Scientist: The target is a NUDIX hydrolase from Halobacteria: MDDYALVVNVDAAVVRGDEYLVIERSSEEDHAPGTLAFPGGKVEADVGADAVEETARREVREETGVEVGVVEYVTSGTFVADEGTDCLNVVARCEYESGEPEVREPEEIADAFWIGYEELLAHSDVPEYVAAYAEGVEESR

The starting nanobody, numbered sequentially along its chain, is: EVQLVESGGGVVQPGGSLRLSCVASRIDFRRARIAWYRQTPGNQRDWLATIKSSGTTNYADSVKGRFTVSRDNAKNTVYLQMNSLRPEDTALYYCRDVRRDYWGQGTLVTVSS

The two are predicted to dock like this:
Amino acid sequence: MDDYALVVNVDAAVVRGDEYLVIERSSEEDHAPGTLAFPGGKVEADVGADAVEETARREVREETGVEVGVVEYVTSGTFVADEGTDCLNVVARCEYESGEPEVREPEEIADAFWIGYEELLAHSDVPEYVAAYAEGVEESR
Amino acid sequence: EVQLVESGGGVVQPGGSLRLSCVASRIDFRRARIAWYRQTPGNQRDWLATIKSSGTTNYADSVKGRFTVSRDNAKNTVYLQMNSLRPEDTALYYCRDVRRDYWGQGTLVTVSS
């Protein structure tokens, strides 16, 4: 296949003071059920300018109802998804502006809430890669 | 309206124990995620422990092994058992309904000789 084509995913680390917005994956999910993750999703081909920023903003709003302001790049890395798809994951720090977290996609998401940095690192449902992303975001603040 | 009321604070000597209670009203307690925090003057609130609706618990490193969080769904109450208390544990202690982002008014714990 094309060695130069990657699916781009954005993980949006939304920050409000010392806390991060996380979602809990539904127990009905095939991938990583019941784990905590940042909101996020794939960059769509027609998004245009500011593709990472607009993807982060859209996905946070669609999944949780939270509105964000400033979006800044933190880190990125490649990985191979479950079906062998080559991916680029982009982690962006997003500043909270308004809204209360709610579950807008209940078949995929069981909960959405604010969690402090220390709790996030200690949380048994947080995968190691999510904790690593949170550490990167903390270093960029 | 939703209320979280902490109690059980007081003055205790180093090495002593206290049990704090957080009584919740007007929430779906069986689905609630409840956390304990503490705060000293001029500082941010520090997370201590969380108990999930399933009973799963997580603890900050600073209190692991000394503090235990538990819940009694019949009484709509979450407890924080604090053992081996130290002067640095002196603080105002809060419970929080994490999902709803509601806080209690706090209960004061003073650890001094």

Colleague: All structures and binding effects here are computed predictions, not experimental findings.

Scientist: The first round is T56Y/R96L. The binder's T56, in CDR2, grazes target S124, while its R96, in CDR3, forms a salt bridge with target E19 near the like-charged R16. Is binding lost?

Colleague: Yes, predicted binding declines sharply, and no reliable pose emerges. Leucine cannot keep the salt bridge, which may explain it, though the bulky tyrosine could also contribute. The starting design remains the parent.

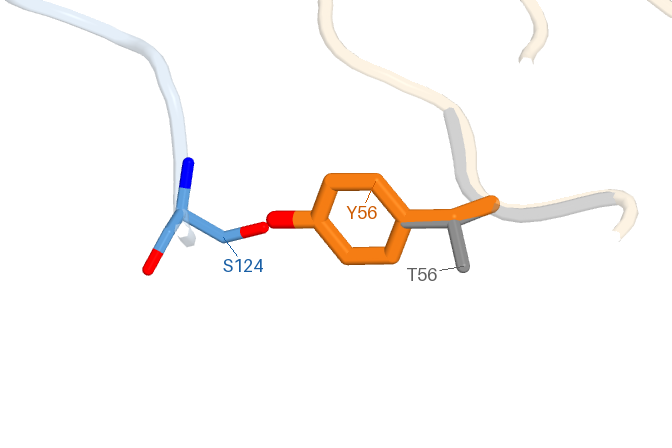
T56Y is overlaid on the parent's pose near target S124, with the old side chain gray, the new one orange and target residues blue. The close-ups each come from a single predicted structure, whose polar contacts are dashed; the description keeps to bonds found in a majority of the models.

Scientist: The binder's N58, in CDR2, rests against target H123 and hydrogen-bonds to the backbone of S124. Explain what N58H does to binding.

Colleague: It severely impairs predicted binding and is dropped. The binder has no dependable placement, perhaps because the larger ring cannot reproduce asparagine's backbone bond in this setting.

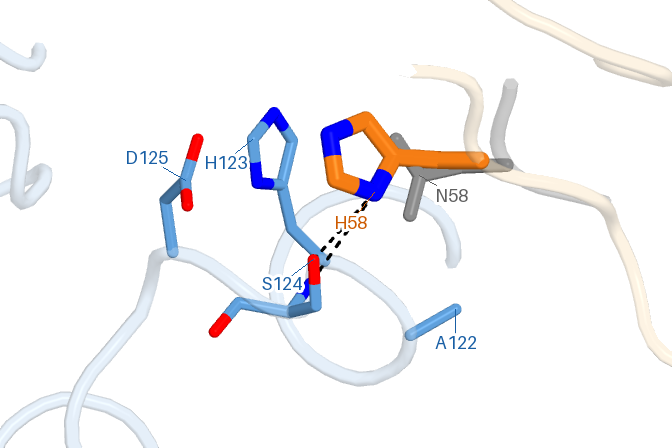
N58H is shown with target A122, H123, S124 and D125.

Scientist: In CDR3, R99 lies against target D111 and pairs with its charge, while the binder's D101 bridges to target R16 near the like-charged E100. Does R99Y/D101N leave binding intact?

Colleague: No, modelled binding is far worse, with no trustworthy pose, so the parent stays. Each edit neutralizes a salt bridge partner, and either loss could be responsible.

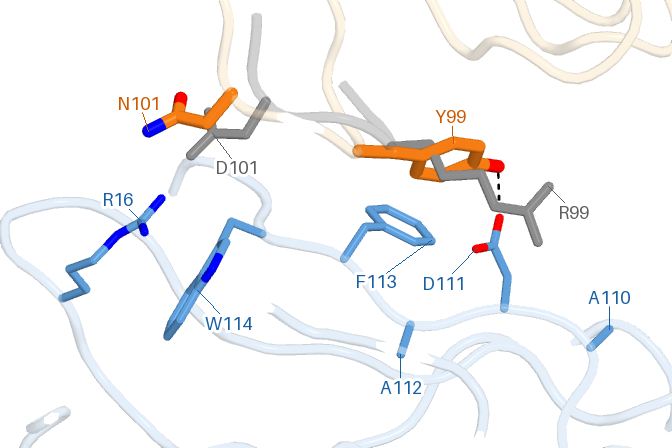
R99Y/D101N is shown with target R16 and A110 through W114.

Scientist: The binder's R33, in CDR1, forms salt bridges with target E24 and D111 and leans on F113. Its D101 pairs with target R16. Is binding lost with R33L/D101E?

Colleague: Yes, predicted binding falls steeply, and both edits are discarded. No clear pose is found. Glutamate keeps the negative charge, so I suspect the lost arginine, but the longer acid might also fit poorly.

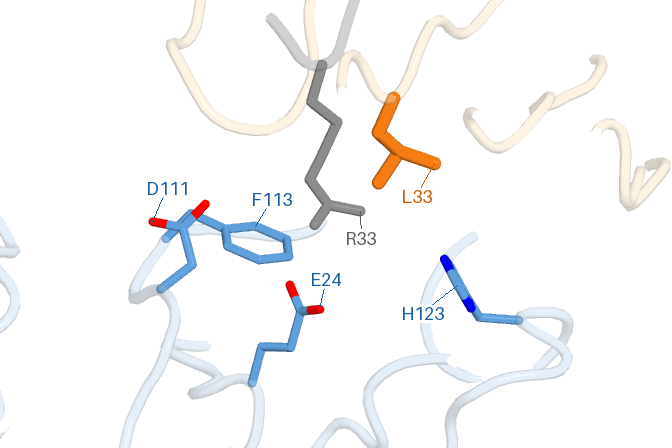
R33L is shown with target E24, D111, F113 and H123.

Scientist: Explain what R96P does on its own, replacing the binder arginine that pairs with target E19.

Colleague: It greatly weakens predicted binding and is not kept. The complex becomes uncertain. Proline removes the charge and constrains the backbone, so the cause could be the missing salt bridge or a distorted base of CDR3.

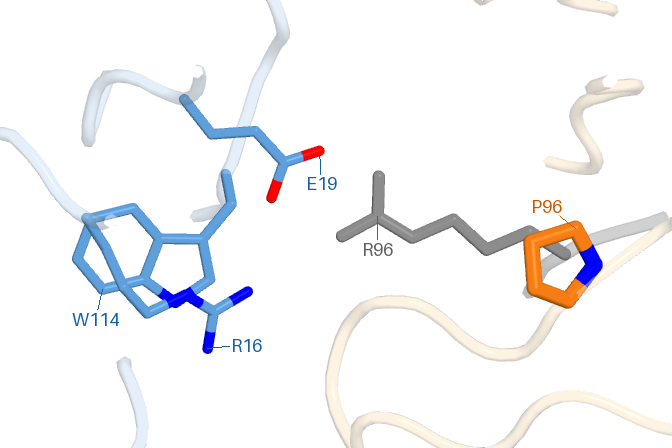
R96P is overlaid on the parent's pose beside target R16, E19 and W114.

Scientist: Does R99Y alone leave binding intact, at the binder position that pairs with target D111?

Colleague: No, expected binding is badly impaired, and the parent stands. This edit is enough to leave no credible pose. Tyrosine offers a packing surface but no positive charge, which suggests that charge matters beside this aspartate.

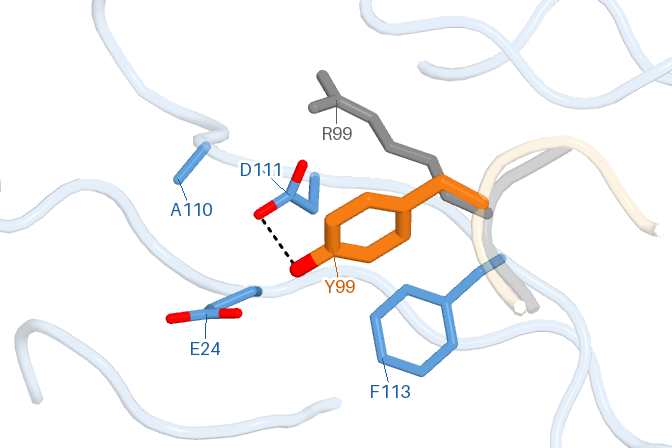
R99Y is shown with target E24, A110, D111 and F113.

Scientist: The binder's K52, in CDR2, makes salt bridges with target E24 and D125. Is binding lost with K52N?

Colleague: No, predicted binding improves, and this becomes the parent. N52 makes no consistent target contact here, so the contacts don't explain the gain. Possibly, confining lysine and stripping away its water costs more than its salt bridges repay.

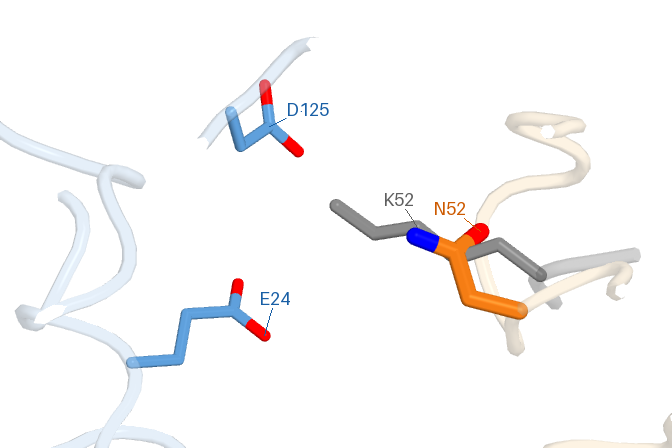
K52N is shown with target E24 and D125.

Scientist: The binder's T50, in CDR2, hydrogen-bonds to target E119, and its D101 still pairs with target R16. Explain what T50Y/D101L does.

Colleague: It strongly impairs modelled binding, so the K52N parent stays. No reliable arrangement appears. Tyrosine may crowd a space suited to threonine, and leucine cannot form a salt bridge, but these effects aren't separated.

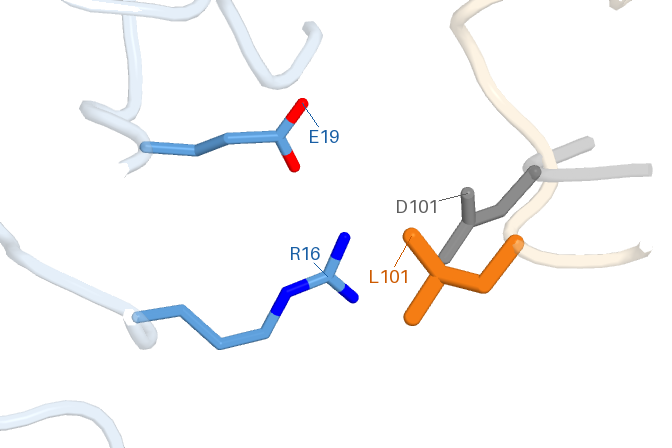
D101L is overlaid on the parent's pose near target R16 and E19.

Scientist: The binder's S53, in CDR2, has no lasting target contact, while its N58 still meets target H123 and the S124 backbone. Does S53P/N58H leave binding intact?

Colleague: Yes, predicted binding is essentially untouched, and the parent is retained. H58 trades the backbone bond for a hydrogen bond to target E119 and nestles against E119, A122 and H123. Histidine's earlier penalty thus seems to depend on context, with N52, P53 or both perhaps accommodating it.

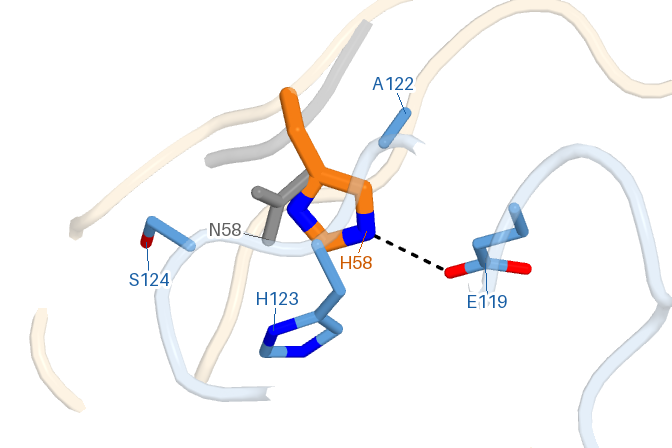
N58H is shown with target E119, A122, H123 and S124.

Scientist: The parent's N58 has those same contacts, and its V98, in CDR3, sits against target F113. Is binding lost with N58H/V98Y?

Colleague: No, there is a large predicted gain, and both edits join K52N in the parent. H58 rests on target H123. Y98 keeps the contact with target F113 and reaches E119, touching it and forming a hydrogen bond. That reach plausibly helps, though neither edit is tested alone on this parent.

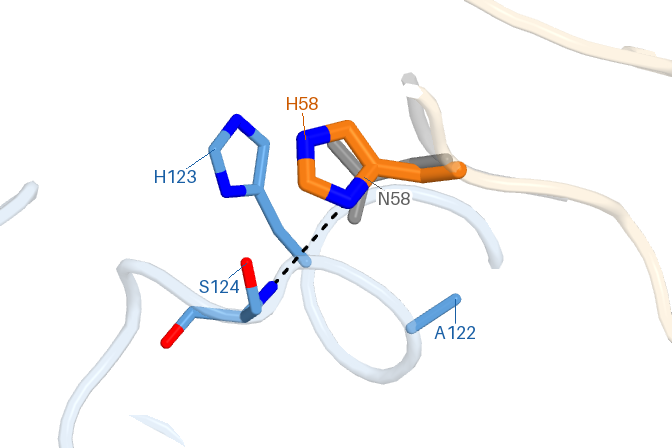
N58H is shown with target A122, H123 and S124.

Scientist: Explain what T50D/R96Y does, given that the binder's T50 bonds to target E119 and its R96 pairs with target E19.

Colleague: It makes computed binding far worse and is set aside. The pose is unresolved. Aspartate probably repels target E119, while tyrosine gives up the charge pair, and either could be costly.

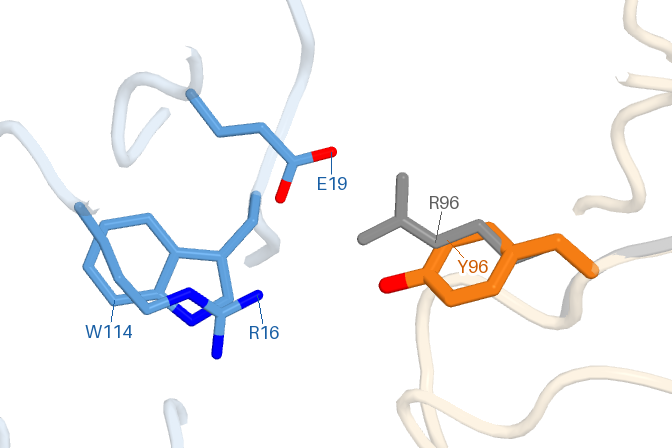
R96Y is overlaid on the parent's pose beside target R16, E19 and W114.

Scientist: The binder's H58 touches target H123, and its Y98 spans target F113 and E119. Does H58T/Y98F leave binding intact?

Colleague: No, predicted binding drops heavily, so the parent is unchanged. There is no convincing pose. Phenylalanine lacks the hydroxyl that bonds to target E119, and threonine lacks histidine's ring. Both losses may matter.

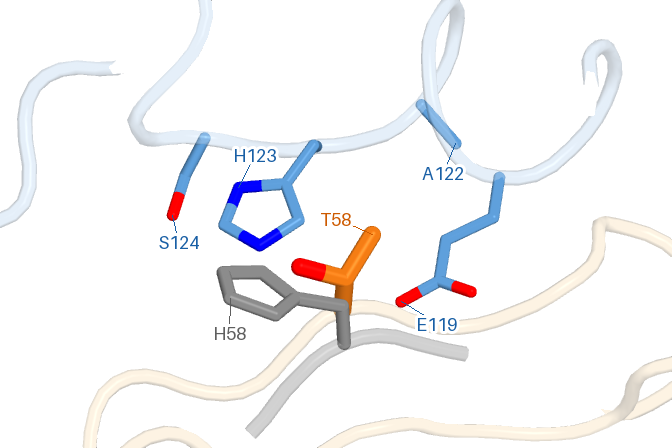
H58T is shown with target E119, A122, H123 and S124.

Scientist: The binder's R33 engages target E24, D111 and F113, and its Y98 meets target F113 and E119. Is binding lost with R33N/Y98A?

Colleague: Yes, predicted binding declines, though less drastically, and the parent stays. N33 has no stable contact, and A98 only brushes target W114 and E119. The binder's framework residue W47 also loses its hydrogen bond to target E119.

Other shifts may cushion the loss. The binder's R99 picks up target E24 and F113, its H58 bonds to target S124, and its R96 is no longer close to target R16.

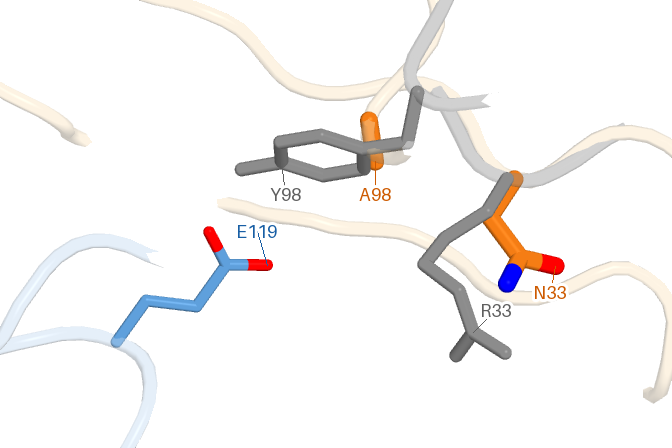
R33N/Y98A is shown near target E119, with the parent overlaid on the new pose.

Scientist: Neither the binder's R31, in CDR1, nor its S53 keeps a contact with the target. Explain what R31N/S53P does.

Colleague: It enhances predicted binding, and both edits enter the parent. Neither new residue holds a target contact, so the interface offers no direct explanation. Proline might steady CDR2, or asparagine might alter CDR1, but the credit belongs to the pair.

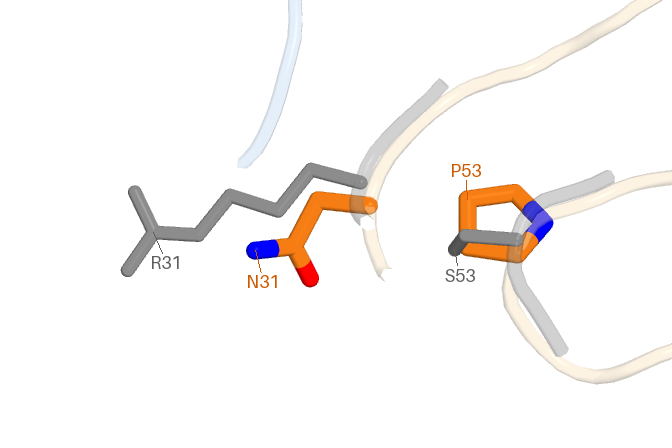
R31N/S53P is shown with no target residue near enough to draw.

Scientist: In CDR2, T56 skims target S124 and D125, and T57 skims target S124. Does T56S/T57S leave binding intact?

Colleague: Yes, modelled binding is about the same, and the edits are not adopted. Neither serine maintains a contact, suggesting that the threonine methyl groups and these glancing touches add little.

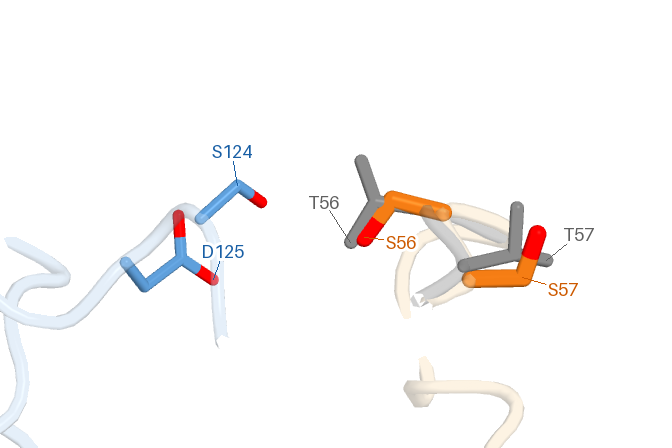
T56S/T57S is shown with target S124 and D125.

Scientist: The binder's T50 and R96 still engage target E119 and E19, respectively. Is binding lost with T50I/R96F?

Colleague: Yes, predicted binding is much weaker, and the parent is kept. The binder cannot be placed with confidence. Both edits put hydrophobic groups where polar ones meet glutamates, probably leaving those acids without partners.

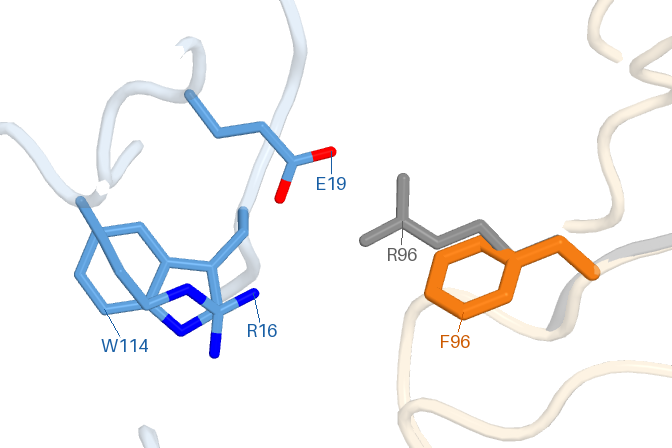
R96F is overlaid on the parent's pose beside target R16, E19 and W114.

Scientist: The binder's T57 lightly contacts target S124, while its Y98 lies against target F113 and bonds to E119. Does T57D/Y98W leave binding intact?

Colleague: No, expected binding suffers greatly, and neither edit is retained. No firm pose emerges. Tryptophan is bulkier and lacks tyrosine's hydroxyl, while aspartate adds negative charge near an acidic surface. Either might be the cause.

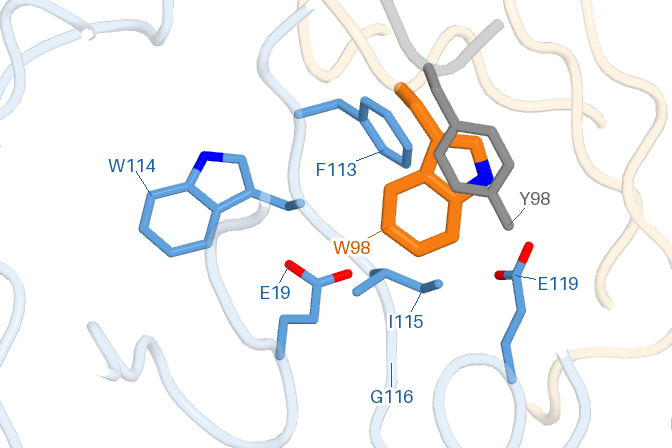
Y98W is shown with target E19, F113 through G116, and E119.

Scientist: Which design is best overall?

Colleague: The one carrying R31N/K52N/S53P/N58H/V98Y, predicted to bind far better than the start: EVQLVESGGGVVQPGGSLRLSCVASRIDFRNARIAWYRQTPGNQRDWLATINPSGTTHYADSVKGRFTVSRDNAKNTVYLQMNSLRPEDTALYYCRDYRRDYWGQGTLVTVSS

Its interface is modelled with confidence. In this complex, N52 hydrogen-bonds to target H123, while H58 bonds to target E119 and lies against E119, A122 and H123.

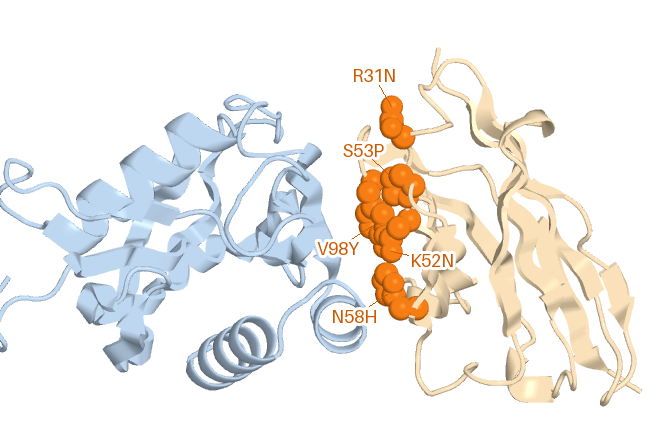
The whole final complex shows the target in pale blue and the binder in pale orange, with side chains changed from the start as orange spheres.

Scientist: What does this target want from a binder?

Colleague: The predictions favor matching charges on a largely acidic surface. That means binder R33 facing target E24 and D111, binder R99 facing D111, binder R96 facing E19, and binder D101 facing R16. Single edits support keeping R96 and R99, while the evidence for R33 and D101 comes from paired edits. Not every salt bridge pays, since neutral asparagine is preferred to lysine at binder position 52.

They also favor hydrogen-bond donors around target E119, supplied by the binder's small T50 and aromatic W47, H58 and Y98. Those rings also cover target F113, E118, A122 and H123, although histidine's fit depends on the accompanying edits. The binder's N31 and P53 help as a pair without direct contact, and its positions 56 and 57 tolerate serine.

The predictions argue against replacing the binder's interface arginines or D101 with uncharged residues. From paired edits only, they also disfavor bulky, hydrophobic or acidic replacements for its T50, and exchanging its Y98 for alanine, phenylalanine or tryptophan.